The site on the sulfur reduction protein DsrE posed an awkward chemical problem. Much of it was loop and strand, with exposed backbone groups and charged side chains mixed among a few hydrophobic ones. A binder covering such a surface has to bury the greasy patches while giving the polar groups partners to replace the water they lose.

Target sequence: MGMVIYSNDVETVWNAFRLANYSKNQGDTVQVFLLGKGVEVDLLVNDNKDLKQQVDAFLEKGGEIQGCGTCLKSRKNDQPQVCTFSSLADLYTIIRKNKIVLTF

The starting design was a helical minibinder of 94 residues: GLHWAALDFAVAKLPAKVRLHFRNLWRNFSKLVGFKSEEELLRFLRSEERLREFLSRAIRRLAEIARETGDEEDARFQQSAVRNHARELIRLLQ

Structure prediction before any mutation:
């Protein structure tokens, strides 16, 4: 399962990670990619305890969160706390290699 | 506290925060330094000394790229990023 998050709406992102965690518990591989405003999840977790809990749980289950490097750089975020710097090429690979790709 | 010996495990078995910063080093800086695989980098990073050597090589390569391309702002951003990831790994593995 690929999951592209391009929203910074707390409820939307919280539900995306709830689904990601549920899916990992079912045995699925879940690849999360943050695009555009979605890279702001790195900041949202600081002010949103329920969101932080879901994101931390995803990471503790061995999940990886990739973030658009251009989008992070334009926001001057040189120390993302929840994602790795990734590229459009990485997003393309997620899209092409997953049977299902959801966007949020 | 975690210890540098924890890096003897597979990447997937690293604690989440250690794995996060390690994968940032791998994805964004390892090719600059000449590593060919995630496992090769993991085997190299066995001490603070080895991490500081990686950091020094990455900083030098980014400075060389800035001279070649003229994009000093990008190089400063990337140098700051690699320093931040290295600092967090040192903190987490002490």
């Amino acid at each position: 399962m690929g999951m592209v998050i391009y929203s910074n709406d707390v409820e939307t992102v919280w539900n995306a990670f709830r689904l990601a965690n549920y899916s990992k518990n079912q045995g699925d591989t879940v690849q999360v990619f943050l695009l555009g405003k979605g890279v702001e999840v790195d900041l949202l977790v600081n002010d949103n305890k329920d969101l932080k809990q879901q994101v931390d749980a995803f990471l503790e289950k061995g999940g990886e969160i990739q973030g658009c490097g251009t989008c992070l750089k334009s926001r001057k975020n040189d120390q993302p706390q929840v994602c790795t710097f990734s590229s459009l090429a990485d997003l393309y690979t997620i899209i092409r290699k997953n049977k299902i790709v959801l966007t949020f | 506290g975690l210890h540098w010996a924890a890096l003897d495990f597979a990447v997937a078995k690293l604690p989440a925060k250690v794995r996060l910063h390690f994968r940032n080093l791998w994805r964004n800086f390892s090719k600059l330094v000449g590593f060919k695989s995630e496992e090769e980098l993991l085997r190299f990073l066995r001490s603070e000394e080895r991490l500081r050597e990686f950091l020094s090589r990455a900083i030098r390569r980014l400075a060389e790229i800035a001279r070649e391309t003229g994009d000093e702002e990008d190089a400063r951003f990337q140098q700051s990023a690699v320093r931040n990831h290295a600092r967090e790994l040192i903190r987490l593995l002490q």

All structures and binding effects described here were computed by a prediction model, and none was measured in a laboratory.

The binder met the target with two helices. Helix 1 lay across target L59 to E64 and Q81 to F85, while helix 4 covered target K73, the loop around D78, and F85. At each step, a script made one or more changes to the best design so far.

## Step 1: R19S, N24D and S80K

With R19S and N24D in helix 1 and S80K in helix 4, the design was expected to be a far weaker binder than the start. Binder R19 had hydrogen bonded to the backbone of target L59, binder N24 to that of target C83 and F85, and binder S80 to target D78.

The variant could not be placed reliably, so its contacts were unknown. Serine lacks arginine's reach and aspartate lacks asparagine's hydrogen bond donor, so either may have hurt. The starting design stayed.

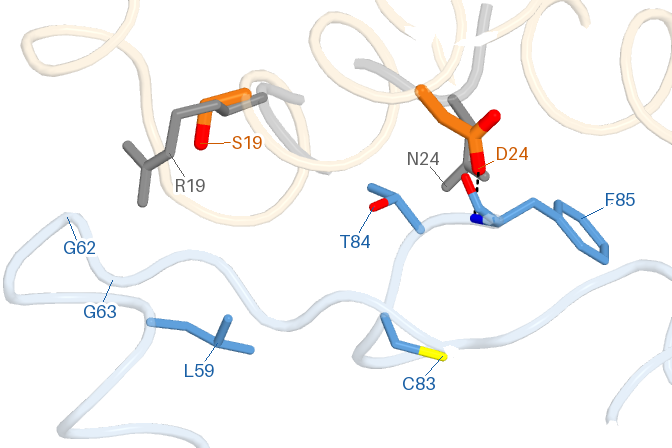
N24D and R19S near target L59, G62, C83 and F85, with old side chains in gray, new ones in orange and target residues in blue. Throughout, dashed lines are the polar contacts of just the one model drawn; the discussion ignores those that don't recur across predictions.

## Step 2: R27Y

On its own, R27Y in helix 1 gave a weaker predicted binder and was dropped. The arginine had formed salt bridges with target E64 and D90 and rested against target T84. No dependable binding arrangement emerged for tyrosine, but losing a positive charge beside these acids was a plausible cause.

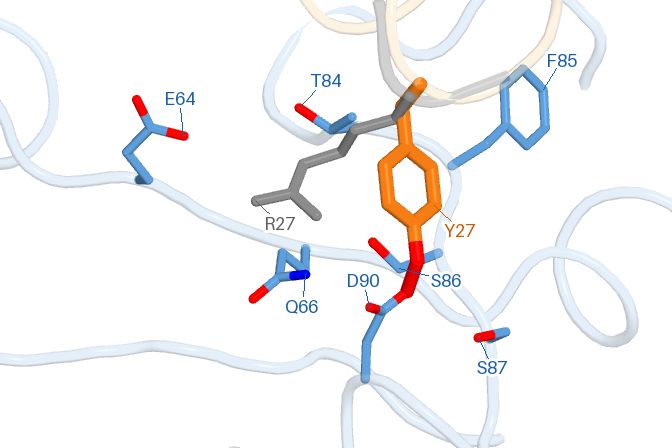
R27Y beside target E64, Q66, T84 and D90.

## Step 3: N24Q, S80D and R87E

Next came N24Q in helix 1 with S80D and R87E in helix 4, a combination expected to bind more weakly. It was set aside, its position on the target uncertain.

Glutamine kept the amide that binder N24 offered to the target backbone, but perhaps held it too far out. S80D replaced a hydrogen bond partner of target D78 with a charge likely to repel it. Binder R87 had no consistent contact to lose.

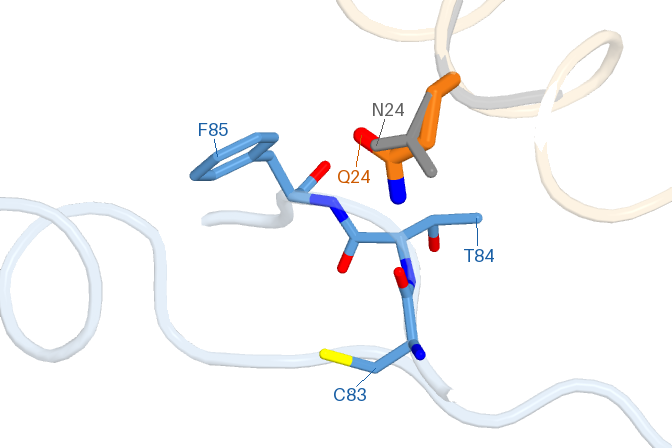
N24Q near target C83, T84 and F85, with the variant laid onto the earlier design's pose.

## Step 4: K17R

K17R in helix 1 left predicted binding about the same, so lysine stayed. Both side chains hydrogen bonded to the backbone of target Q81. Arginine added a salt bridge with target D56 but also approached the positive charge of target K52, and binder R19 lost touch with target G62. The gains and costs may have cancelled.

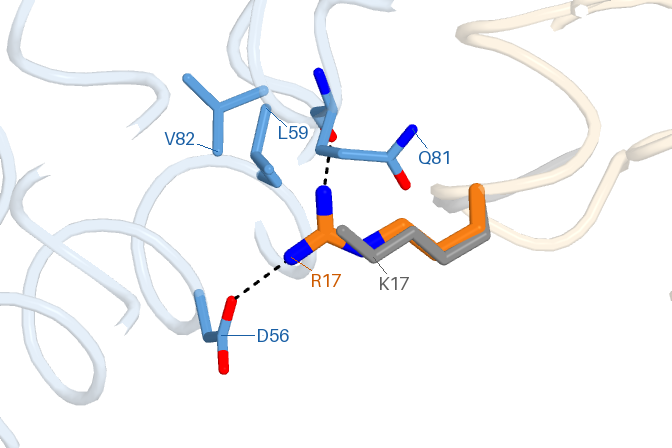
K17R with target D56, L59, Q81 and V82.

## Step 5: D8N, F44Y and S56D

A variant carrying D8N in a loop, F44Y in helix 2 and S56D in helix 3 was expected to bind about as well as the start. None of these binder positions engaged the target consistently before or after, which fitted the result. The changes were not kept.

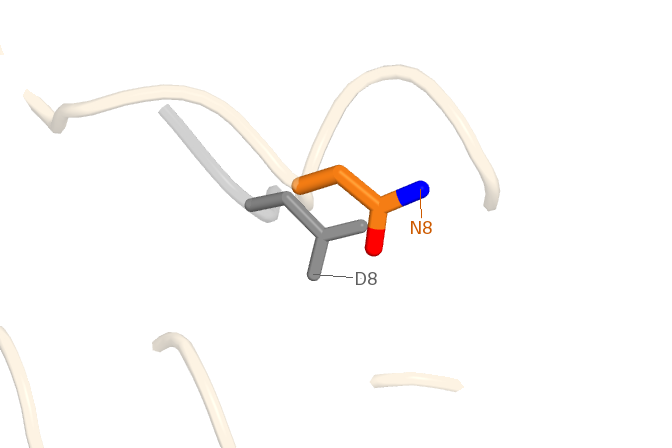
D8N, with no target residue close enough to be drawn.

## Step 6: L20V

Shortening a helix 1 side chain with L20V produced a design expected to be a stronger binder, and it became the best design so far. Leucine had lain against target Q81, V82 and C83, whereas valine touched target L59 and V82.

The smaller hydrophobic group may have let the helix settle more comfortably, since binder R19 gained a hydrogen bond to the backbone of target G63. There were losses too: the salt bridge from binder R27 to target E64, and the bond from binder N84 to the backbone of target D78.

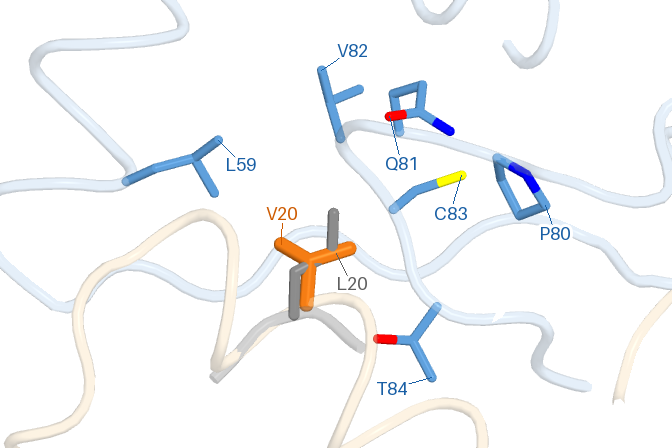
L20V among target L59, Q81, V82 and C83.

## Step 7: A81V and E88N

Adding A81V and E88N in helix 4 strengthened predicted binding, and both were carried forward with V20. In the preceding design, binder A81 reached only target D78, while valine also met the ring of target F85. At binder position 88, glutamate and asparagine alike just grazed target Q79 and Q81.

Extra hydrophobic contact with the ring was an appealing explanation, although removing the negative charge could also have helped.

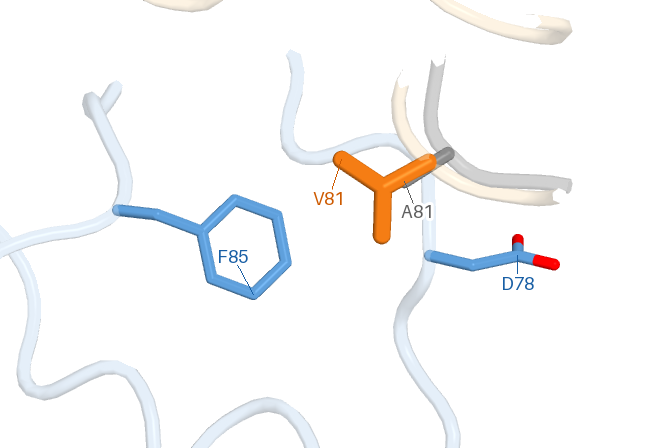
A81V next to target D78 and F85.

## Step 8: R19I and N24R

The helix 1 pair R19I and N24R was expected to make a much weaker binder and was discarded. Both original residues had hydrogen bonded to the target backbone, R19 at target L59 and G63, and N24 at target C83 and F85. Isoleucine's side chain cannot form such bonds, and arginine was probably too long for asparagine's place. Without a trustworthy model of the complex, these remained guesses.

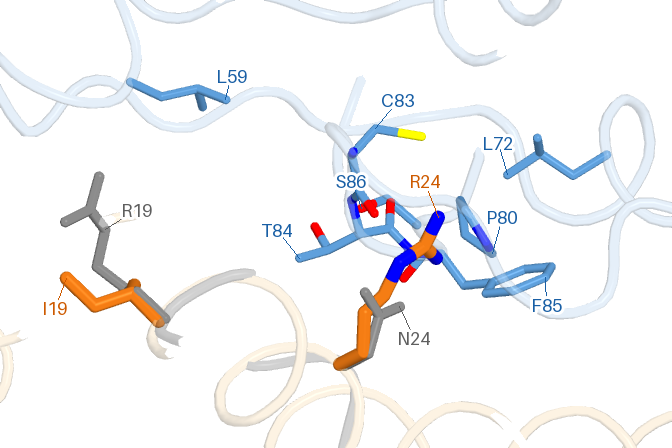
N24R and R19I near target L59, C83, T84 and F85, with the variant laid onto the earlier design's pose.

## Step 9: V18A

Predicted binding hardly moved with V18A in helix 1, and valine was retained. Neither residue had a lasting contact with the target. Binder R19 lost its contacts with target G62 and G63, and binder R23 its salt bridge with target E64, suggesting that those interactions contributed little.

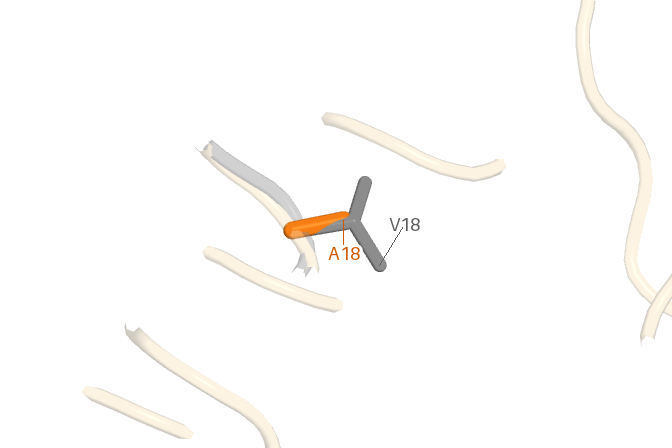
V18A, with no target residue near enough to show.

## Step 10: R19H and H21Y

Together, R19H and H21Y in helix 1 yielded a weaker predicted binder and were not adopted. Histidine at binder position 19 lost arginine's hold on the backbone of target L59 and G63. Binder H21 had leaned on target Q81 and hydrogen bonded to it, while tyrosine only brushed target P80 and Q81.

Either loss could have mattered. New contacts elsewhere, including a hydrogen bond from binder K17 to target Q81, apparently did not compensate.

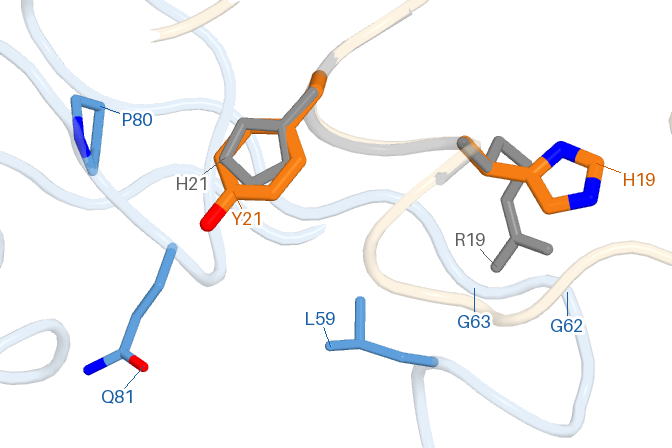
R19H and H21Y with target L59, G63, P80 and Q81.

## Step 11: V20I, V81A and N88E

This step combined V20I in helix 1 with the helix 4 reversions V81A and N88E. The result was expected to be a far weaker binder and was rejected.

Isoleucine touched target L59 and Q81 as well as V82, and binder E88 hydrogen bonded to target Q79. However, alanine gave up target F85, and binder H21 lost its bond to target Q81. Undoing step 7 probably accounted for some of the drop, and extra bulk at binder position 20 may have added to it.

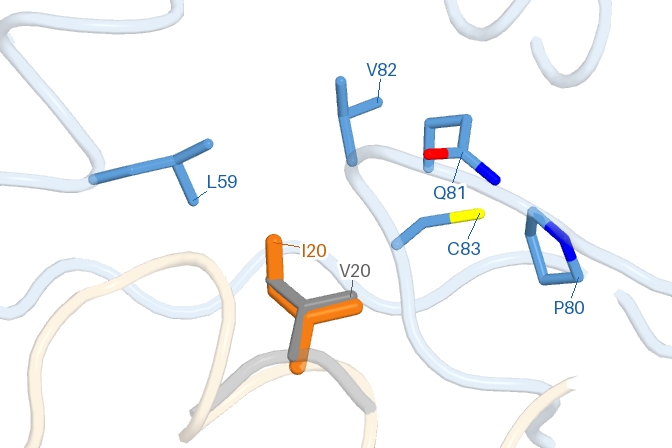
V20I beside target L59, Q81 and V82.

## Step 12: V81Q and N88G

Expected binding fell sharply with V81Q and N88G in helix 4, so neither survived. The new glutamine still lay against target D78 and F85, but a polar amide may have suited the aromatic ring less well than valine did. Glycine lost the light contact with target Q79 and Q81, and it also tends to loosen helices. Binder H21 again lost its hydrogen bond, and binder H85 slipped off target Q79.

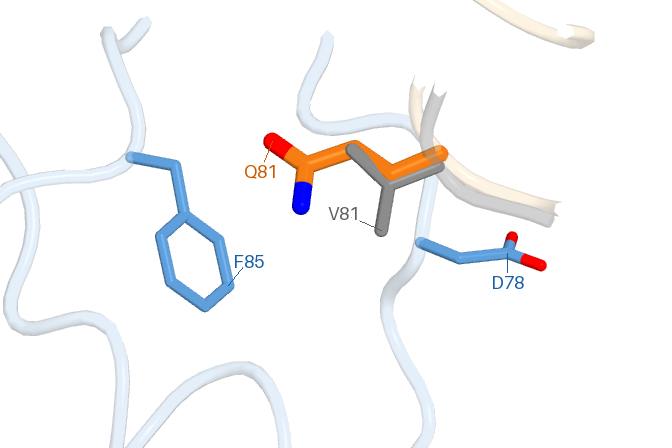
V81Q with target D78 and F85.

## Step 13: L2N, K17R and R87K

With L2N in a loop, K17R in helix 1 and R87K in helix 4, the design was expected to be a stronger binder. All three changes entered the best design so far.

The contacts did not explain the gain. Binder positions 2 and 87 had no regular target partner before or after, and R17 added only a glancing touch on target Q81. K17R alone had made little difference to the starting design.

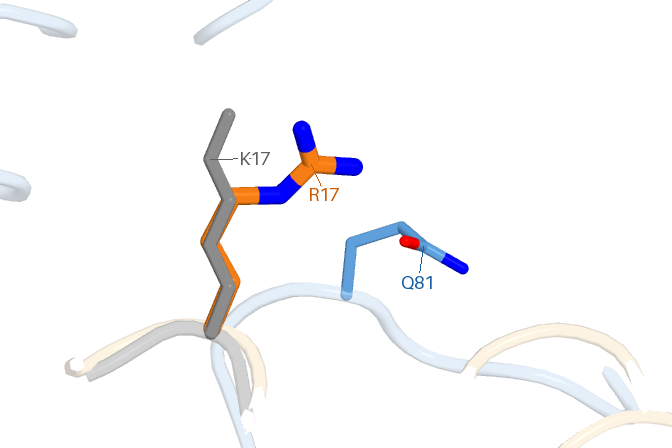
K17R near target Q81.

## Step 14: N24S and V81I

N24S in helix 1 and V81I in helix 4 made for a much weaker predicted binder and were left behind. Serine kept the contact with target T84 and the bond to the backbone of target F85, but missed that of target C83. Isoleucine, like valine, met target D78 and F85.

Hydrogen bonds from binder H21 to target Q81 and from binder N88 to target Q79 also disappeared, though some contacts formed elsewhere. Serine may have been too short, isoleucine too bulky, or both.

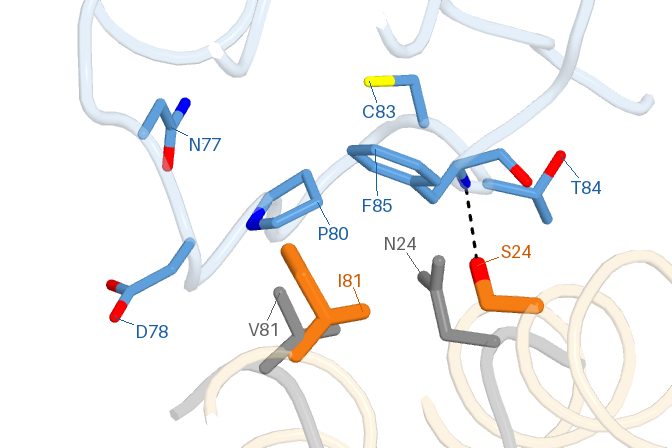
N24S and V81I among target D78, C83, T84 and F85.

## Step 15: R60A

The helix 3 change R60A was expected to leave binding essentially unchanged, and it was not taken up. Neither side chain made a persistent contact with the target, so this charge seemed to matter little to the interface.

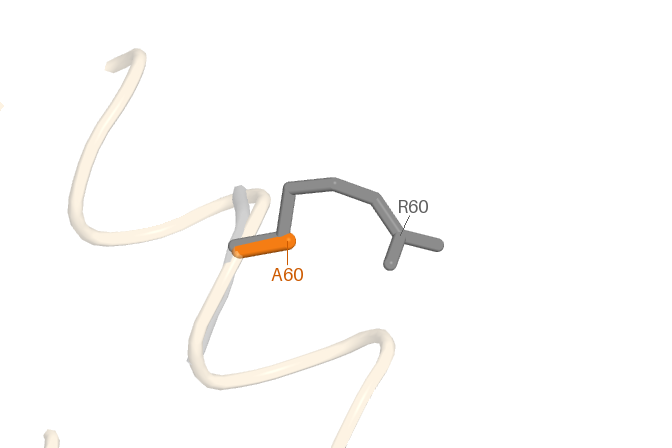
R60A, with no target residue within drawing range.

## Step 16: D8N and N88D

Pairing the loop change D8N with N88D in helix 4 weakened predicted binding, and the best design so far stood. Binder position 8 remained out of the interface. Binder N88 had hydrogen bonded to target Q79, whereas aspartate bonded to target Q81, which lost its bond with binder H21.

Since D8N had been part of a neutral set in step 5, N88D was the likelier cause, perhaps by competing with binder H21 for its partner.

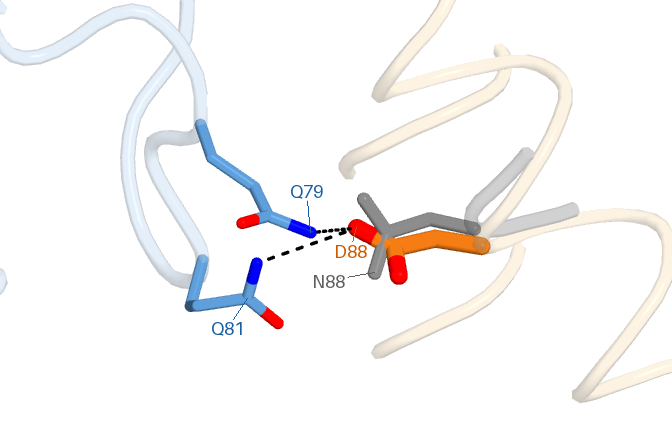
N88D with target Q79 and Q81.

## Step 17: F77M and S80D

After F77M and S80D in helix 4, the design was expected to be a far weaker binder, and it went no further. The phenylalanine ring had spanned target K73, N77, D78 and F85, of which methionine kept only K73 and D78. Aspartate traded serine's hydrogen bond to target D78 for a close meeting of negative charges. Both lost packing and repulsion were plausible causes.

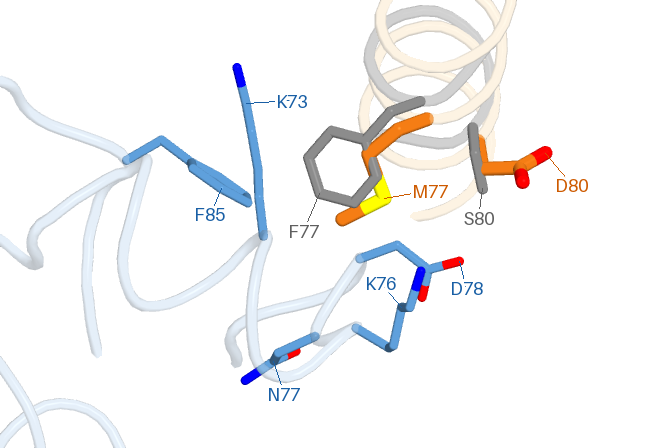
F77M and S80D beside target K73, N77, D78 and F85.

## Step 18: N24Y

The single change N24Y in helix 1 greatly weakened predicted binding and was discarded. Asparagine had sat against target T84 while bonding to the backbone on either side, at C83 and F85. The tyrosine variant found no convincing placement, probably because a large ring could not reproduce that close polar fit.

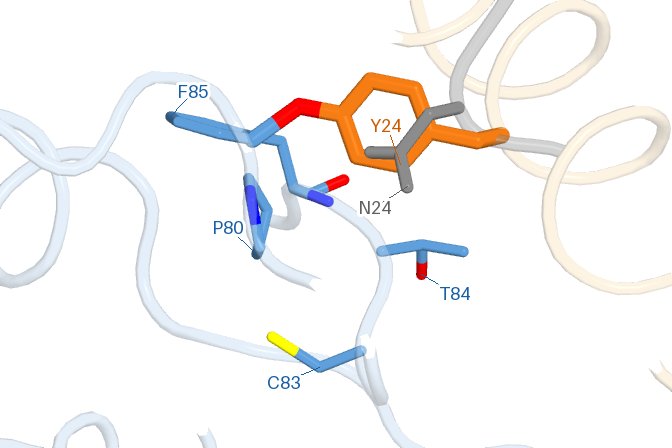
N24Y near target P80, C83, T84 and F85.

## The final design

The best design overall came from step 13 and carried L2N, K17R, L20V, A81V, R87K and E88N. It was expected to be a far stronger binder than the start, and its interface was predicted with confidence.

Final sequence: GNHWAALDFAVAKLPARVRVHFRNLWRNFSKLVGFKSEEELLRFLRSEERLREFLSRAIRRLAEIARETGDEEDARFQQSVVRNHAKNLIRLLQ

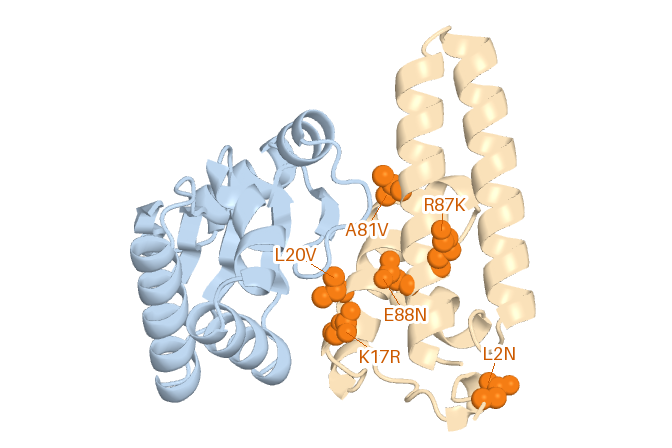
The whole final complex, with the target in pale blue, the binder in pale orange and side chains that differ from the start as orange spheres.

## What this target wanted

On binder helix 1, the predictions favored side chains that could bond to exposed target backbone: N24 for target C83 and F85, and R19 for target L59. Every variant replacing either fared worse, although only N24Y was tested alone. Single changes also supported a compact valine at binder position 20, against target V82, and a positive arginine at 27, near target D90. Binder H21's bond to target Q81 was missing from several weaker predicted binders, so it seemed worth preserving.

On binder helix 4, the favored arrangement placed aromatic F77 and small, hydrophobic V81 against target D78 and F85. Neutral polar residues served the target loop, with binder S80 and N84 bonding to target D78 and binder N88 to target Q79, while binder D74 paired with target K73. This evidence came from contacts and combined changes, so individual contributions were less certain.

The predictions argued against resizing or charging binder position 24, adding bulk at 20, removing the charge at 27 or the ring at 77, and placing acids at 80 or 88. They favored closely fitting hydrophobic groups, flanked by hydrogen bond partners of just the length needed to reach the target.